# Side-chain swaps in a nanobody against an Acidimicrobiales protein

The target was the mycothiol-dependent maleylpyruvate isomerase metal-binding domain-containing protein from an Acidimicrobiales bacterium.

Target sequence: MAEGTTDDRAATAIAAYGEMRAALIADLAATDDDVAAATIVPACPDWTVTGTVAHLAGVCIDIVEGNLDGVGTAPWADGHVARHAPLGLAALLERWAETAPVIDSLGAAIPAAPAMQLCFDGTTHAHDVRGALDLPGDRDGAGVLVGLDFLALGLDRLVRTRDLPPLALDSPTWHHRTGESTDGGARVEASTFELFRGFGGRRSLDQLRALTWTGDPEPYLGFFDGSPLTPPTEAIEE

Starting nanobody: EVQLVESGGGVVQPGGSLRLSCVASRINYKLYFVAWYRQTPGNQRDWLATIAEDGVTTYADSVKGRFTVSRDNAKNTVYLQMNSLRPEDTALYYCRDILNQYWGQGTLVTVSS

Computed backbone of the complex, before any changes:
């Protein structure tokens, strides 16, 4: 376990989640409930915009109400949609906002990795919704940077467990390297948002290959093997 | 193993008040996120309120304005103040440590003429 100021990452992640929530709620305020209920989310095609927001709100409602059995699983997430989507978008946004005081207190109480995972999940789905509604925004927000830090933990694990050469990831505002050596590995360069969406399973493998690579991308695309982060088969444009 | 212990239940007339307490069974166990629930026979437990370590709270709509959750961190105790009690508030009341999923045994509140 890291010591000292390095454990501030939980508080940072929870604050970033709160900023993402506030921004999305504000940007969805004028969205018609019927439009949200009818709009399929390309990145999660089994869900509408309303269903996706039902999941965002449902995560927080479950935390606040102590309903944590099966947390992180697909049945748990599908349960949010089944239980909450019938409320409609406007009511869901109110319910989500009502959880904020308690959720905002998590940063002092939980480890960094779960806090970062919450922020990654929320920020990913916020951008799924923004893409579906053509409401771009918040692409430079703290939630994207925390989400990349979370993905970096998984990339570090991939390189270590498969004994791969190091991978360097670079954008204008975010940088990561999975190992100590500069020799023999690969580098990918893209905008901060594209790195986030790409390694977050929101770009096809062909879109990932088309980023700016030095070295062979293919070993690192194993990041998605056995992962809940499932790249779409067709390109997603946002 | 930790259990939570509720106390302060009893019989009260409509319009009356009660204060429930929630403590941990082990002296060194710190309460962090605590929620209150109630249950009537044959029904699921209803969530009422949650309080974080720093004192921030959230409430179910059914009890807003009548119930207040609070805590005294020096005593490691969480309270539920129930005012303007109604017959429909009659239930078994539980507290729960949300992050570690520990329950109490419950304390009965009866609101009756």
């Amino acid at each position: 376990m890291a010591e000292g100021t390095t454990d501030d990452r939980a508080a940072t992640a929870i604050a970033a989640y709160g900023e993402m929530r506030a921004a999305l709620i504000a940007d969805l305020a004028a969205t018609d409930d019927d439009v949200a209920a009818a709009t399929i989310v390309p990145a999660c095609p089994d869900w509408t915009v309303t269903g996706t927001v039902a999941h965002l709100a449902g995560v927080c409602i479950d935390i606040v109400e102590g309903n944590l059995d099966g947390v992180g699983t697909a049945p748990w997430a599908d349960g949010h949609v089944a239980r909450h989507a019938p409320l409609g978008l406007a009511a869901l946004l109110e319910r989500w906002a009502e959880t904020a005081p308690v959720i905002d207190s998590l940063g002092a109480a939980i480890p960094a990795a779960p806090a970062m995972q919450l922020c990654f999940d929320g920020t990913t789905h916020a951008h799924d919704v923004r893409g579906a509604l053509d409401l771009p925004g918040d692409r430079d927000g703290a939630g994207v940077l925390v989400g990349l830090d979370f993905l970096a933990l998984g990339l570090d694990r991939l390189v270590r467990t498969r004994d791969l050469p190091p991978l360097a990831l670079d954008s204008p505002t975010w940088h990561h390297r999975t190992g100590e050596s500069t020799d023999g590995g690969a580098r990918v360069e893209a905008s901060t948002f594209e790195l986030f969406r790409g390694f977050g399973g929101r770009r096809s493998l062909d879109q990932l290959r088309a980023l700016t690579w030095t070295g062979d991308p293919e070993p690192y695309l194993g990041f998605f093997d056995g992962s809940p982060l499932t790249p779409p088969t067709e390109a997603i444009e946002e | 193993e930790v259990q939570l212990v509720e106390s302060g239940g009893g019989v009260v007339q409509p319009g009356g008040s009660l204060r429930l307490s929630c403590v941990a069974s082990r002296i060194n166990y710190k309460l962090y996120f605590v929620a209150w629930y109630r249950q009537t026979p044959g029904n699921q437990r209803d969530w009422l309120a949650t309080i974080a370590e720093d004192g921030v709270t959230t409430y179910a709509d059914s009890v807003k304005g009548r119930f207040t959750v609070s805590r005294d961190n020096a005593k490691n105790t969480v309270y539920l103040q129930m005012n303007s009690l109604r017959p429909e508030d009659t239930a078994l009341y539980y507290c729960r440590d949300i992050l570690n999923q520990y329950w109490g045994q419950g304390t009965l509140v009866t609101v009756s003429s």

Every structure and binding effect described here was predicted by computation, not measured.

## CDR2 and CDR3 at the target's helices and loop

Let's talk about Val56Asp in the binder (numbered sequentially along each chain, not by an antibody scheme). It was predicted to hurt binding badly. Val56, in CDR2, had rested against the target's Pro101, whereas the aspartate variant could not be placed reliably on the target. A proline ring offers a carboxylate nothing in exchange for the water it sheds, which probably explained the loss.

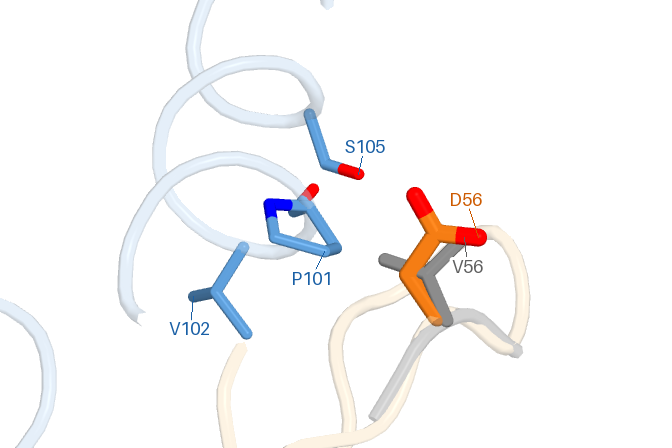
Val56Asp overlaid on the earlier pose, with the old side chain gray, the new one orange, and target Pro101, Val102 and Ser105 blue. Only one of the repeated predictions is pictured each time, with dashes for its possible hydrogen bonds; only those that persist from model to model count as bonds in the text.

The Thr50Gly/Arg96Tyr design was modelled as binding far less tightly than the running best, still the starting nanobody. Thr50 in CDR2 had hydrogen-bonded to the backbone of target Val64 and touched Val102, while Arg96 in CDR3 had bonded to the backbone of target Gly66. No dependable binding geometry emerged afterward. Glycine lacks threonine's hydroxyl and methyl, and tyrosine is stiffer than arginine, so either swap could have been responsible.

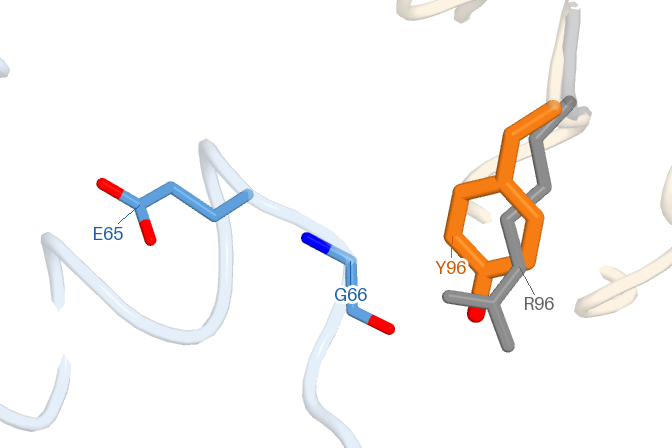
Arg96Tyr overlaid on the earlier pose, beside target Glu65 and Gly66.

Arg96Gln alone was likely detrimental to predicted binding, relative to the running best. The variant's placement was uncertain, so no replacement for the bond to target Gly66 could be identified. Glutamine is shorter and uncharged, and may have occupied the space without making a useful contact.

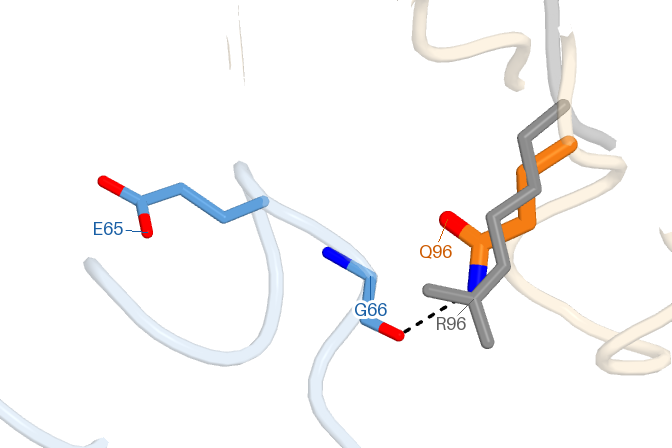
Arg96Gln beside target Glu65 and Gly66.

For Arg96Gly, the computed effect on binding was about nil, and arginine stayed. Glycine made no lasting target contact, but the binder's Arg45 gained a hydrogen bond to target Asn67, and the binder's Gln101 settled against target Leu68. The arginine's bond therefore looked dispensable, perhaps because removing the side chain altogether allowed compensating contacts to form.

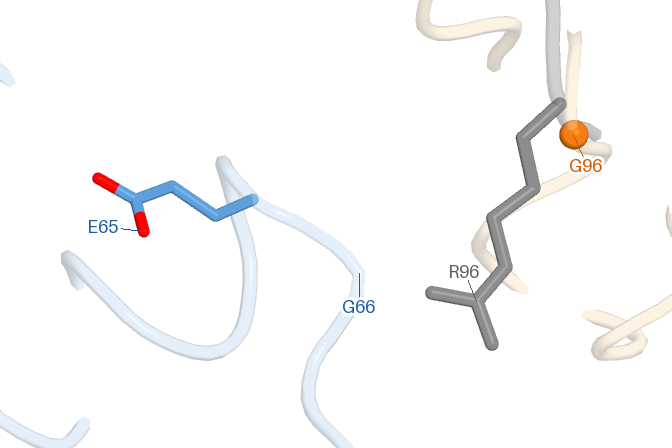
Arg96Gly beside target Glu65 and Gly66.

Next, consider Ile98Met in CDR3. It was expected to weaken binding sharply. Ile98 had lain against target Gly66, and with methionine the complex had no well-defined arrangement. Glycine leaves its backbone exposed, and a compact, branched side chain may cover that surface better than a long, flexible one.

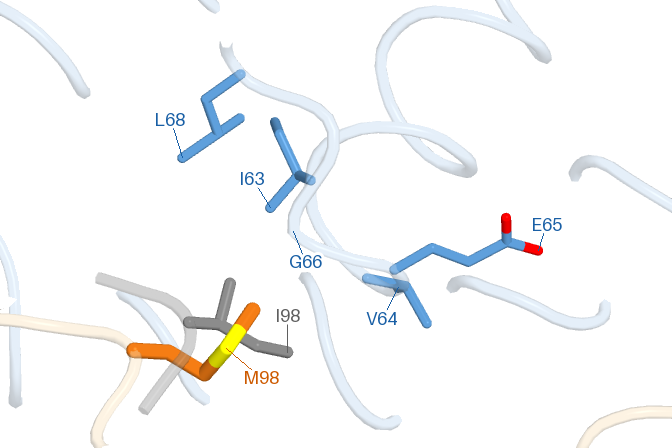
Ile98Met with target Ile63, Val64, Glu65, Gly66 and Leu68.

## The target's Val64 and Val102 patch and the CDR1 edge

The Thr58Val design was predicted to bind more tightly than the running best, and replaced it. Thr58 in CDR2 had contacted target Val102, while valine reached both Val102 and Val64. The swap traded a hydroxyl for a methyl at nearly constant size, which plausibly suited these greasy neighbors.

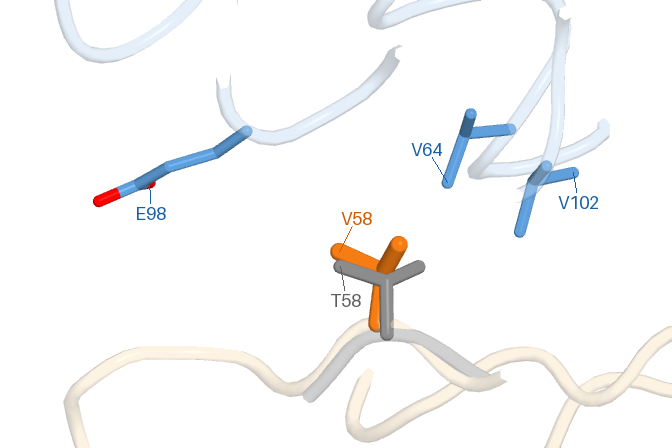
Thr58Val with target Val64, Glu98 and Val102.

Tyr32Asn in CDR1 was likely beneficial for modelled binding, and was carried forward with Val58. Tyrosine had leaned on target Ala109, which asparagine only grazed. Reduced contact did not explain the gain.

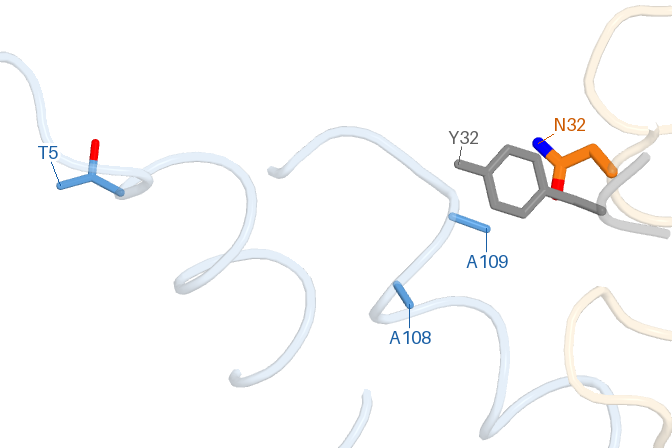
Tyr32Asn with target Thr5, Ala108 and Ala109.

For Asn32His/Ala52Lys, the computed effect on binding was strongly unfavorable. Asn32 had only brushed target Ala109, as Ala52 in CDR2 had target Ser105, yet the variant found no convincing docked position. A long, charged lysine may have crowded the target helix, although histidine's share of the loss could not be separated out.

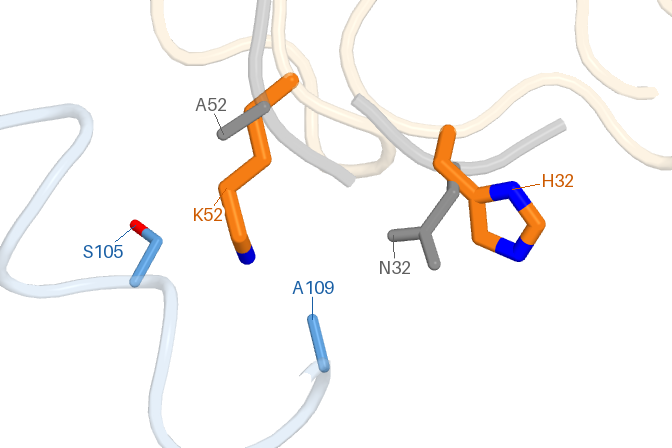
Asn32His/Ala52Lys with target Ser105 and Ala109.

Now take Thr50Ser/Val58Glu. It was predicted to damage binding severely. Thr50 had touched target Val64 and bonded to its backbone, and Val58 had covered target Val64 and Val102. The new contacts were too uncertain to read. Serine kept a hydroxyl but lost a methyl, while glutamate brought a negative charge to a nonpolar patch near target Glu98. The charge seemed the likelier problem, but neither swap was tested alone.

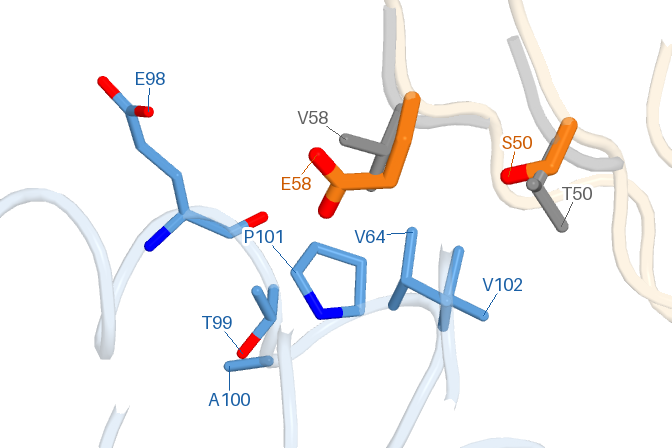
Thr50Ser/Val58Glu overlaid on the earlier pose, with target Val64 and Glu98 through Val102.

The Val58Trp complex was modelled as far weaker than that of the running best. Valine's fit against target Val64 and Val102 gave way to an unresolved binding mode. Hydrophobicity alone was apparently not enough, and the indole ring was probably too large for the space.

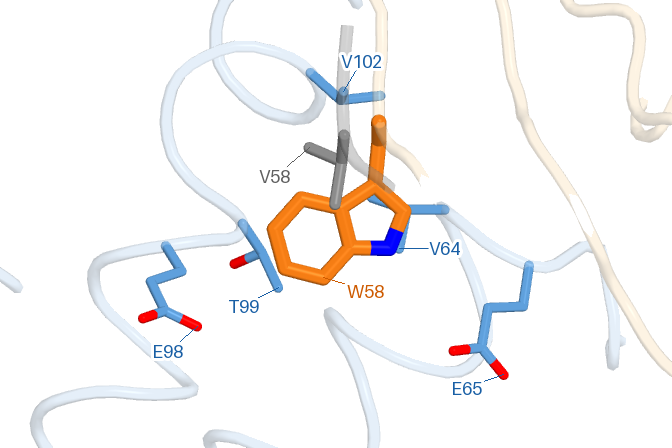
Val58Trp with target Val64, Glu65, Glu98, Thr99 and Val102.

## Around the target's Ser105 and the CDR3 contacts

Ala52Asn/Ile98Ala was likely very detrimental to predicted binding. Ala52 had skimmed target Ser105, and Ile98 in the running best had sat against target Val64 and Gly66. The variant gave no trustworthy complex. Trimming isoleucine could have left a gap, or asparagine could have buried an amide without a partner.

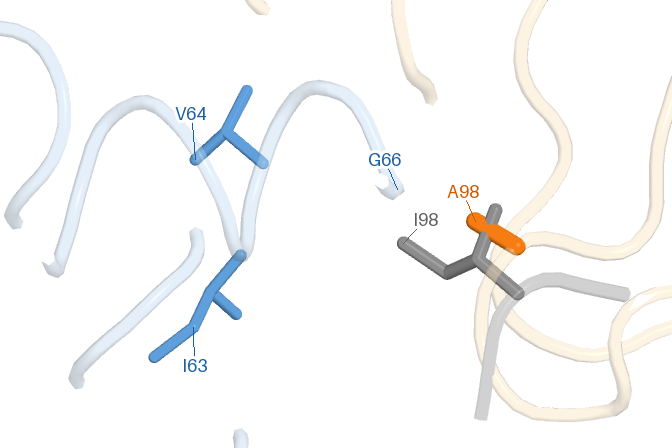
Ile98Ala with target Ile63, Val64 and Gly66.

For Ala52Thr, the computed effect on binding was favorable, and it joined Asn32 and Val58 in the running best. Where alanine had scarcely reached target Ser105, threonine nestled against both Ser105 and Val102. A short, branched side chain seemed to fill spare room along the helix. The lysine and asparagine tried earlier may have fitted less well, though each had come with a second swap.

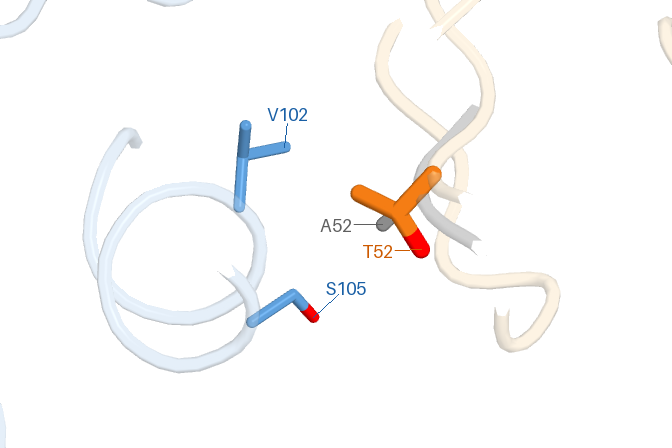
Ala52Thr with target Val102 and Ser105.

Let's turn to Asp54Asn/Val58Ala, both in CDR2. The pair was predicted to help binding, and both swaps were kept. Asn54 preserved aspartate's hydrogen bond to target Ser105, whereas Ala58 gave up valine's packing on target Val102 and made only glancing contact with it and Val64. A neutral amide may be cheaper to bury, or the smaller alanine may have let the binder settle differently. Neither swap could be credited alone.

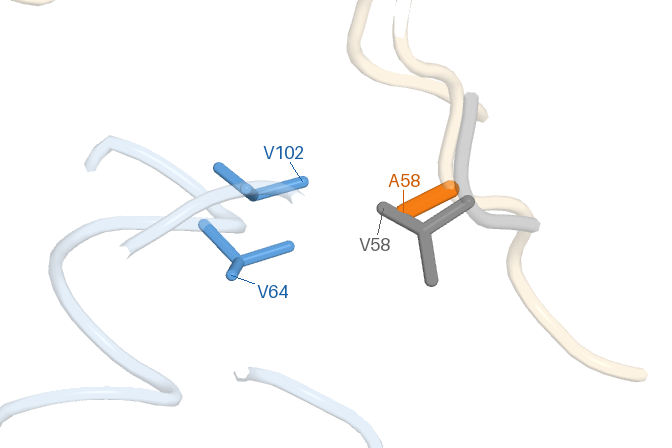
Val58Ala with target Val64 and Val102.

The Asn54Phe/Leu99Phe design was expected to bind much less tightly than the running best, and was dropped. Phe54 lost the hydrogen bond to target Ser105 and lay against Ala108 instead. In CDR3, Phe99 kept leucine's contacts with target Leu106 and Ile110 and added Leu68. The lost bond or the bulk of either ring may have outweighed the extra nonpolar contact.

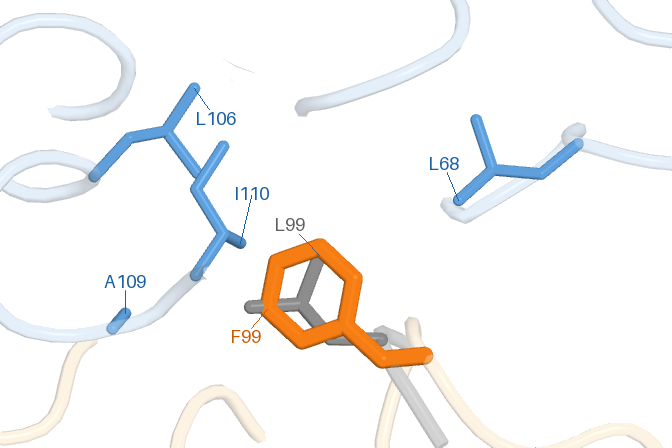
Leu99Phe with target Leu68, Leu106, Ala109 and Ile110.

## The whole interface

The overall best design carried Tyr32Asn/Ala52Thr/Asp54Asn/Thr58Ala relative to the start. It was predicted to bind far better than the starting nanobody, with a confidently modelled interface.

Final sequence: EVQLVESGGGVVQPGGSLRLSCVASRINYKLNFVAWYRQTPGNQRDWLATITENGVTAYADSVKGRFTVSRDNAKNTVYLQMNSLRPEDTALYYCRDILNQYWGQGTLVTVSS

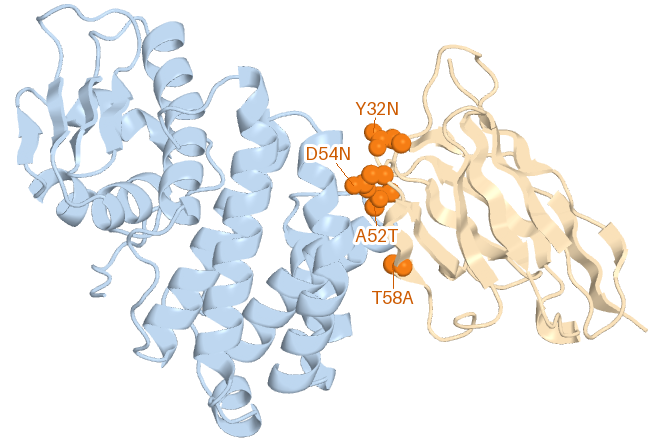
The final complex, with the target pale blue, the binder pale orange and side chains that differ from the start as orange spheres.

The predictions favored a binder that covered the target's nonpolar helical surface. Binder Phe33 spanned target Val102, Ser105, Leu106 and Ala109, binder Val56 covered Pro101 and Val102, and binder Leu99 met Leu106 and Ile110. Alongside, the binder's Tyr37, Thr50 and Arg96 hydrogen-bonded to the target backbone at Glu65, Val64 and Gly66, respectively, while its Trp47 and Ile98 lay against the same stretch. Phe33, Tyr37 and Trp47 were never varied, and Arg96 could give way to glycine but not glutamine.

At the binder's adjustable positions, the predictions favored compact side chains: threonine at 52, asparagine at 32, and something small and nonpolar at 58, in the best case alanine paired with a neutral hydrogen-bonding asparagine at 54. They disfavored aspartate at 56, tryptophan at 58 and methionine at 98. Paired swaps also argued, less directly, against shrinking Thr50 or Ile98, adding charge at 52 or 58, and placing aromatic rings at both 54 and 99.